The starting design is a 126-residue nanobody, modelled against helices of the head-tail connector protein from Bacillus mycoides. All structures and binding effects described here come from prediction, not from experiment.

Target: MKDMLLQDVKSRLRITWDDEDAQLIKTIERGKAYLQNLCGTSFSFEQEDQVKQLLIERCRYEYNNALEDFEKNFRGELQRFIIDAALKERSKNETIQRNIS

Starting design: EVQLVESGGGLVQPGGSLRLSCAASGRTSSIRTSAWFRQAPGQEREFVAGILRNGILVLYADSVRGRFTNSRDNSKNTLYLQMNSLRAEDTAVYYCAASESSSLAGTLRPEGFDYWGQGTLVTVSS

Folding the sequences together gives this model.
């Protein structure tokens, strides 16, 4: 069974070996939790979009022992991502409320 | 329980500066996110700025971006709002809010907060 997200992360890091797959899977899980907690919502991480790219970059930073720099270096992108996610959730809620009432 | 007390409001001329403080007391270790809101007469509370406990990620309303700086001093359990280049439309009662939630997106709405201060009045008038 091939995990496409694991393969995308390995490709970004230029990793061709499998010995670190368990470690990388945990890094991916921590990155998903981080991004979802910031936004207060869940993502699939299956689409080629902003949240997937932020996850991959966070995994790269963690793998290279540089995680403390991730938020500083991606501050603008993270702030935009959080706002866009919140606006998208508001739009969905307004549509649902309109359809009920 | 967490108590929040704002201070630093007052009368200032357009183009001036003011620094608001929000002192937190009680079970402050449970606070994960904080924010400033403001309310002009007859208006709903409007988001101004939100911040995570570590102080690195900060969200700003477009109307204040570049003029206001939201920060915190965890050793004093105090949240700050430095307001520069003030305009008449910044006139409002400013409220400090805090939540145990770690969702920075949640700081955009008043419903995301469990604790509120009493407010401090800022008047920008020539």
């Amino acid at each position: 069974m091939k995990d496409m997200l694991l393969q995308d992360v390995k490709s970004r890091l230029r990793i061709t070996w499998d010995d670190e797959d368990a470690q990388l899977i945990k890094t991916i899980e921590r990155g998903k939790a981080y991004l979802q907690n910031l936004c207060g919502t869940s993502f699939s991480f299956e689409q080629e979009d902003q949240v997937k790219q932020l996850l991959i970059e966070r995994c790269r930073y963690e793998y290279n022992n540089a995680l403390e720099d991730f938020e500083k270096n991606f501050r603008g992108e993270l702030q935009r991502f959080i706002i866009d996610a919140a606006l998208k959730e508001r739009s969905k809620n307004e549509t649902i409320q309109r359809n009920i009432s | 329980e967490v108590q929040l007390v704002e201070s630093g409001g007052g009368l200032v001329q357009p183009g001036g500066s003011l620094r608001l403080s929000c002192a937190a007391s009680g079970r402050t270790s449970s606070i994960r996110t904080s924010a400033w809101f403001r309310q002009a007469p007859g208006q709903e509370r409007e988001f101004v700025a939100g911040i995570l406990r570590n102080g690195i990620l900060v969200l700003y309303a477009d109307s204040v971006r570049g003029r206001f700086t939201n920060s915190r001093d965890n050793s004093k359990n105090t949240l700050y709002l430095q307001m520069n280049s003030l305009r008449a439309e910044d006139t409002a009662v400013y409220y400090c809010a805090a939540s145990e939630s770690s969702s920075l997106a949640g700081t955009l709405r008043p419903e995301g907060f469990d604790y509120w201060g009493q407010g401090t009045l800022v008047t920008v008038s020539s």

Numbering runs sequentially along each chain, without an antibody scheme. In the binder's CDR2, Leu57 lies against target Leu38, Glu71, Arg75 and Leu78, Asn54 hydrogen-bonds to target Glu71, and the Val58 backbone bonds to target Gln79. In CDR3, Leu104 and Ala105 form backbone hydrogen bonds with target Leu38, while Arg109 sits near the like-charged target Arg90.

Each design mutates the template, meaning the best design so far, and is compared with it.

## Design 1

Once p.Asn54Asp is made, the binder is predicted to grip the target more loosely than the template does. Asn54 donates a hydrogen bond to target Glu71, whereas aspartate has no donor and probably repels the glutamate. New bonds form elsewhere, to target Gln79 and Gly40, but hydrophobic contacts with target Leu38 and Ile83 disappear.

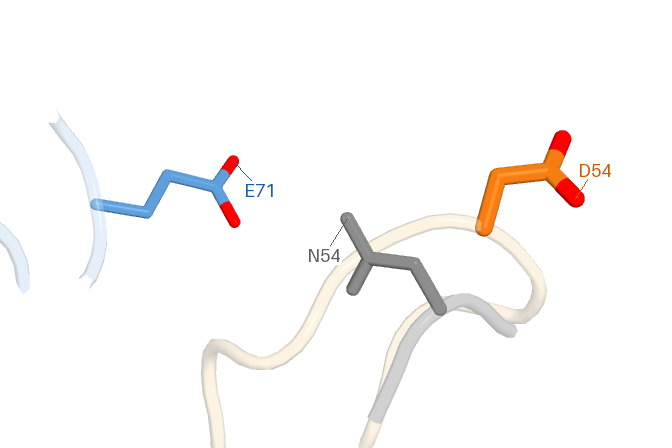
The p.Asn54Asp site by target Glu71, with the old side chain gray, the new one orange and the target blue. These views use one predicted model apiece and draw its polar contacts as dashes; some don't hold up in repeat predictions, and the text doesn't count them.

## Design 2

If p.Leu52Phe + p.Arg109Asn is made, predicted binding is poorer. Phe52 rests on target Leu38 as leucine does, and Asn109 makes no lasting contact. Removing the like charge near target Arg90 looks helpful, but the binder's Val58 loses its backbone bond to target Gln79. Either mutation could be responsible.

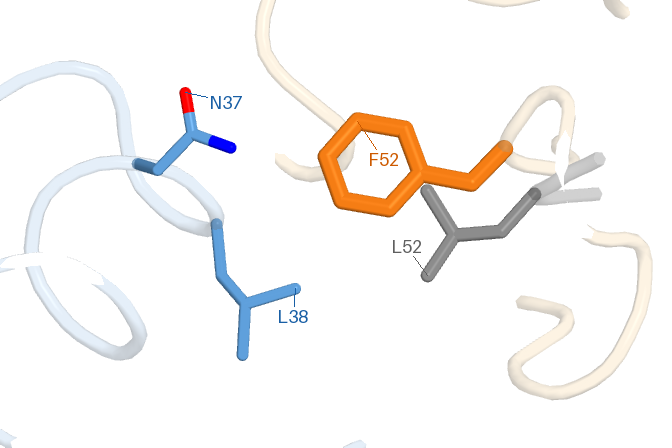
The p.Leu52Phe site with target Asn37 and Leu38.

## Design 3

Taken alone, the p.Leu57Phe variant is expected to bind far less tightly than the template. Leu57 nestles among target Leu38, Leu78, Glu71 and Arg75, and with phenylalanine the binder finds no reliable placement. The larger, flat ring probably fits this hollow badly, despite being hydrophobic.

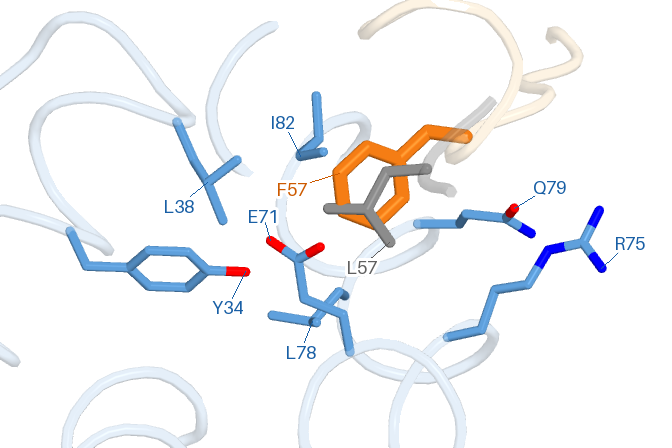
The p.Leu57Phe site with target residues including Leu38, Glu71, Arg75 and Leu78.

## Design 4

With p.Ile56Ser + p.Leu57Glu introduced, predicted affinity falls sharply. In the template, Ile56 leans on target Glu71 and Leu57 fills the neighbouring hollow, but the variant cannot be docked with confidence. Losing both hydrophobic side chains and placing a charge near the target's leucines may each contribute.

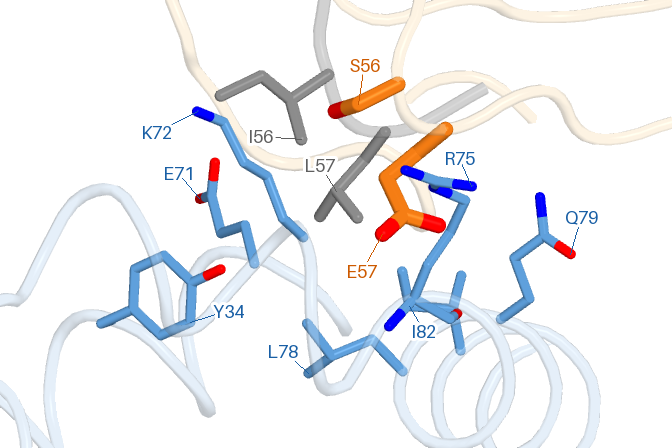
The p.Ile56Ser + p.Leu57Glu sites with target residues including Glu71, Arg75 and Leu78.

## Design 5

For binding to the target, p.Ile56Glu is predicted to be harmful. The binding position again becomes uncertain, so no new contacts can be read. Target Lys72 and Arg75 might seem to invite an acid, but isoleucine's contact is with target Glu71, which would probably repel one.

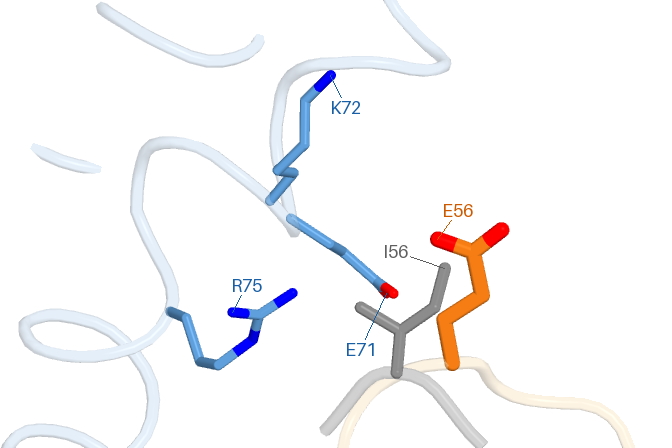
The p.Ile56Glu site with target Glu71, Lys72 and Arg75.

## Design 6

Once p.Asn54Thr + p.Ile56Val is made, the modelled grip is looser than the template's. Val56 preserves isoleucine's contact with target Glu71, but Thr54 fails to keep asparagine's hydrogen bond to it. That lost bond is the likelier cause, though the mutations are not tested separately.

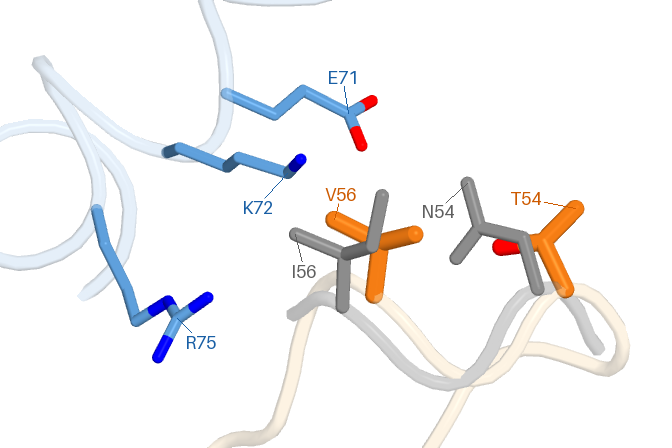
The p.Asn54Thr + p.Ile56Val sites with target Glu71, Lys72 and Arg75.

## Design 7

If p.Ser103Asn is made, predicted binding is better. Ser103 hydrogen-bonds to the backbone of target Leu38, while the longer asparagine bonds to the backbone of target Gly40 and lies against that loop residue. The binder's Ala105 also gains contact with target Ala86, suggesting a more closely seated CDR3. This design becomes the template.

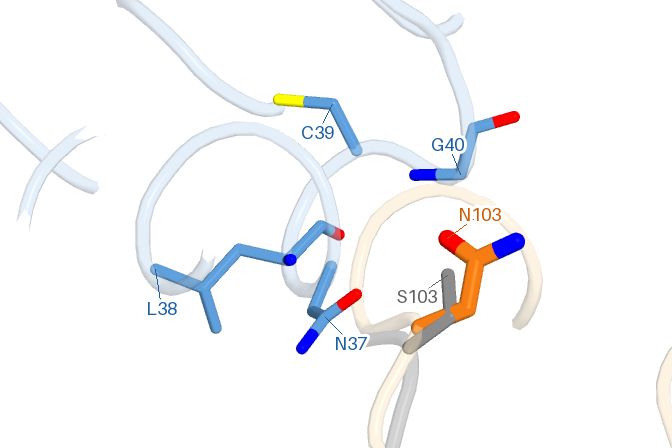
The p.Ser103Asn site with target Asn37, Leu38, Cys39 and Gly40.

## Design 8

The p.Leu52Asn + p.Asn54Ser variant is expected to bind more tightly than the template. Position 52 trades its contact with target Leu38 for a hydrogen bond to target Glu71, and Ser54 maintains the bond asparagine made there. Two neutral donors now hold one carboxylate, which plausibly explains the gain, and the binder's Ile56 also reaches target Arg75. Both mutations are carried forward.

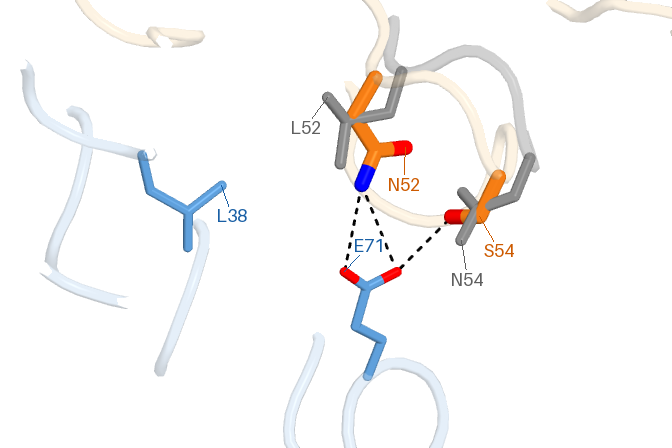
The p.Leu52Asn + p.Asn54Ser sites with target Leu38 and Glu71.

## Design 9

With p.Asn52Leu + p.Asn103Ser introduced, computed affinity drops steeply. These reversions leave Ser54 as the only change from the start. Leu52 returns to target Leu38, giving up the bond to target Glu71. Ser103 keeps a backbone bond with target Asn37 but shifts from target Gly40 to Leu38, and the binder's Ala105 leaves target Ala86. Serine at 54 is apparently not enough by itself.

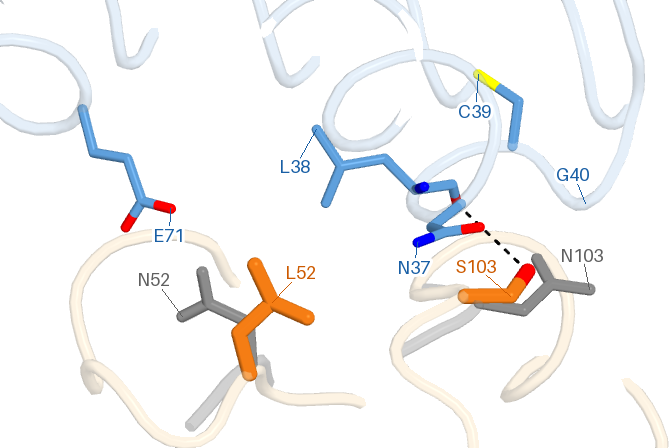
The p.Asn52Leu + p.Asn103Ser sites with target residues including Leu38, Gly40 and Glu71.

## Design 10

For binding, p.Leu59Asp + p.Leu104Ala is predicted to be very harmful. In the template, Leu59 covers target Gln79, Ile82 and Ile83, and Leu104 also touches target Ile82. The variant has no dependable binding position. An acid and a methyl group are probably poor cover for this hydrophobic patch, though their separate costs are unknown.

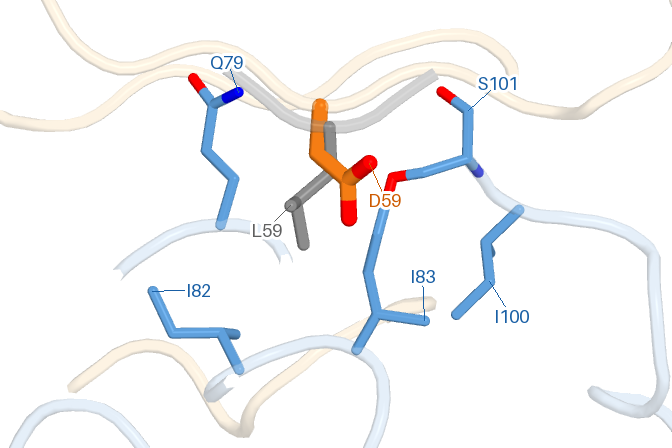
The p.Leu59Asp site, with the variant laid onto the earlier design's pose, beside target residues including Gln79, Ile82 and Ile83.

## Design 11

Once p.Val58Trp + p.Arg109Leu is made, the binder is expected to hold the target much more loosely. Trp58 retains the backbone bond to target Gln79 and adds packing against it and target Arg75. Leu109 loses arginine's faint contact with target Asn93. Elsewhere, the binder's Ile56 leaves target Arg75 and its Ala105 leaves target Ala86, so the added bulk may come at the cost of overall fit, though neither mutation is isolated.

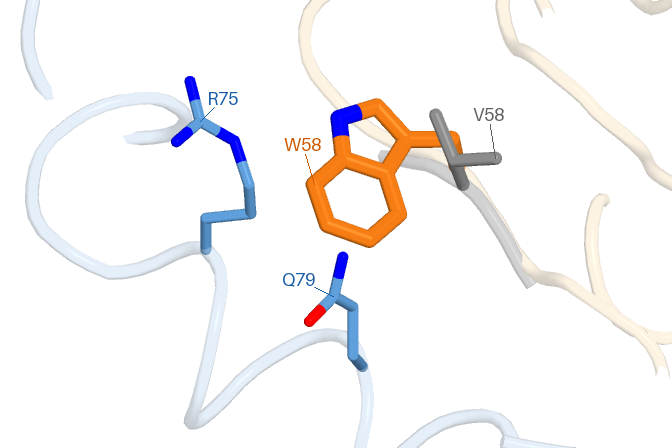
The p.Val58Trp site with target Arg75 and Gln79.

## Design 12

If p.Ile56Leu + p.Arg109Phe is made, predicted binding is much poorer. Leu56 stays on target Glu71 and meets target Arg75 through a backbone bond instead of packing. Phe109 settles on target Ala86 and Arg90, while the binder's Leu108 reaches target Leu87 and its Glu111 forms a salt bridge with target Arg90. However, binder residues 52 and 54 lose their bonds to target Glu71, and 103 its backbone bond with target Asn37. Those anchors seem to outweigh the new contacts.

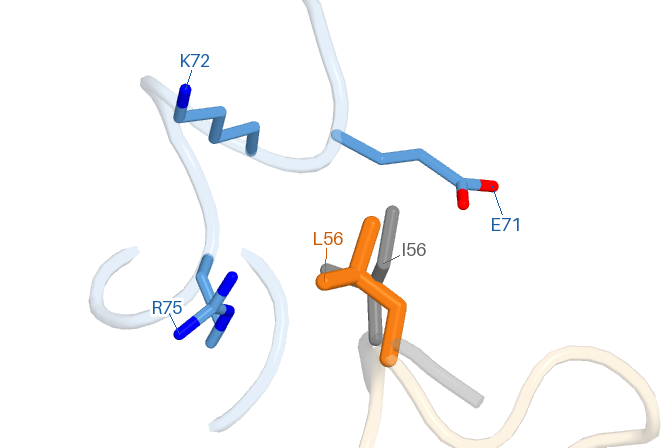
The p.Ile56Leu site with target Glu71, Lys72 and Arg75.

## Design 13

Taken alone, the p.Ser102Asp variant is predicted to bind more tightly than the template. Ser102 only grazes target Asn37 and Leu38, whereas aspartate rests against target Asn37. Fuller contact with this polar residue may help, but no new hydrogen bond or salt bridge explains the gain. Asp102 joins the template.

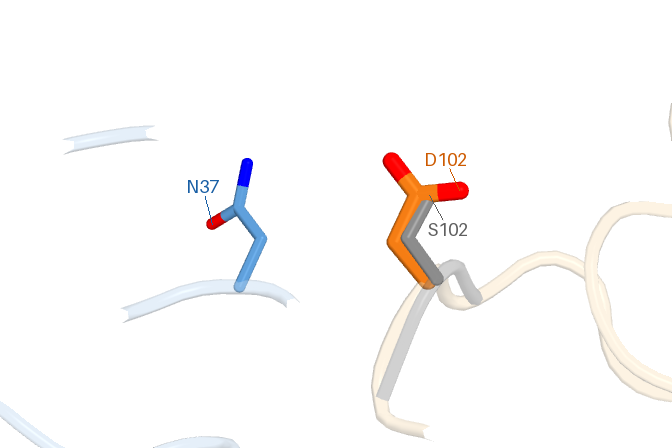
The p.Ser102Asp site with target Asn37.

## Design 14

With p.Ala105Gln introduced, modelled affinity falls. Gln105 keeps alanine's backbone bond with target Leu38 and its contacts with target Cys39 and Ala86, and adds target Ile82. No lost contact accounts for the result, but a long polar side chain may be awkward in this mostly nonpolar space.

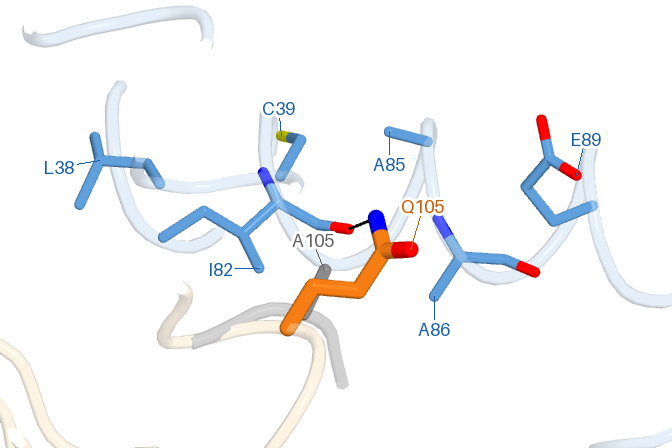
The p.Ala105Gln site with target residues including Leu38, Cys39, Ile82 and Ala86.

## Design 15

For binding, p.Asn103Leu is computed to be strongly harmful. Leucine touches target Cys39 and Gly40, but asparagine's hydrogen bonds to the backbones of target Asn37 and Gly40 are gone, as is the contact between binder Ala105 and target Ala86. Since the two side chains are similar in size, the amide's hydrogen bonding is probably what matters.

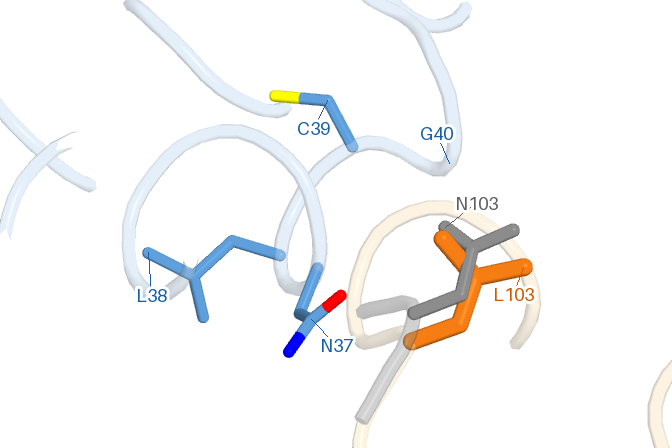
The p.Asn103Leu site with target Asn37, Leu38, Cys39 and Gly40.

## Design 16

Once p.Ile56Val + p.Thr107Val is made, the predicted grip is about the same as the template's. Val56 reproduces isoleucine's packing on target Glu71, Lys72 and Arg75 and its backbone bond to Arg75. Position 107 makes no stable contact before or after. Valine's apparent adequacy at 56 supports Thr54 as the problem in design 6. The template is unchanged.

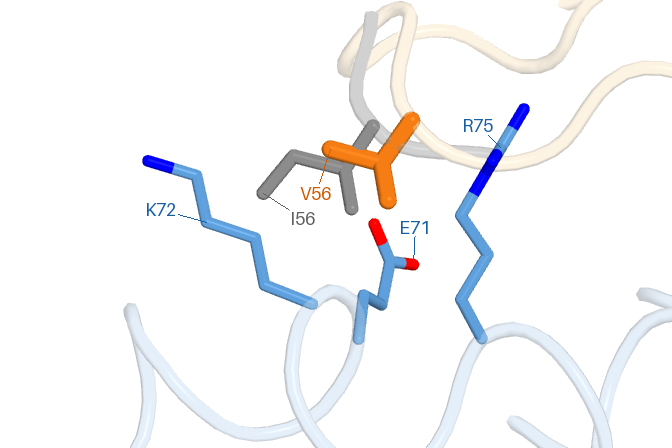
The p.Ile56Val site with target Glu71, Lys72 and Arg75.

## The final design

The best design overall is design 13, which carries p.Leu52Asn + p.Asn54Ser + p.Ser102Asp + p.Ser103Asn. It is predicted to bind far better than the start, with a confidently modelled interface.

Final design: EVQLVESGGGLVQPGGSLRLSCAASGRTSSIRTSAWFRQAPGQEREFVAGINRSGILVLYADSVRGRFTNSRDNSKNTLYLQMNSLRAEDTAVYYCAASESDNLAGTLRPEGFDYWGQGTLVTVSS

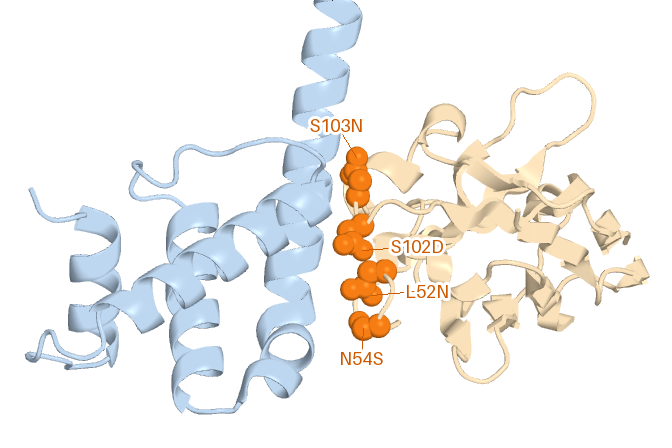
The whole final complex, with the target pale blue, the binder pale orange and the side chains that differ from the start as orange spheres.

## What the target wants

The predictions favor a hydrophobic core with hydrogen bonds on either side. The core consists of binder Leu57, between target Leu38 and Leu78, and Leu59 and Leu104, over target Ile82. Beside it, position 56 suits isoleucine or valine, and the backbone at 58 bonds to target Gln79.

On one side, target Glu71 is best served by neutral donors, binder Asn52 and Ser54 together. On the other, the target stretch from Asn37 to Gly40 favors aspartate at binder position 102, asparagine at 103 and a small alanine at 105, with backbone bonds from 103 to 105 holding CDR3 in place.

The predictions argue against acids near target Glu71, phenylalanine at 57, stripping the core leucines, a nonpolar side chain at 103, and extra contacts gained at the expense of these anchors. Binder Arg109 remains beside target Arg90. Every design replacing it fares worse, but each carries a second mutation, so its role is unresolved.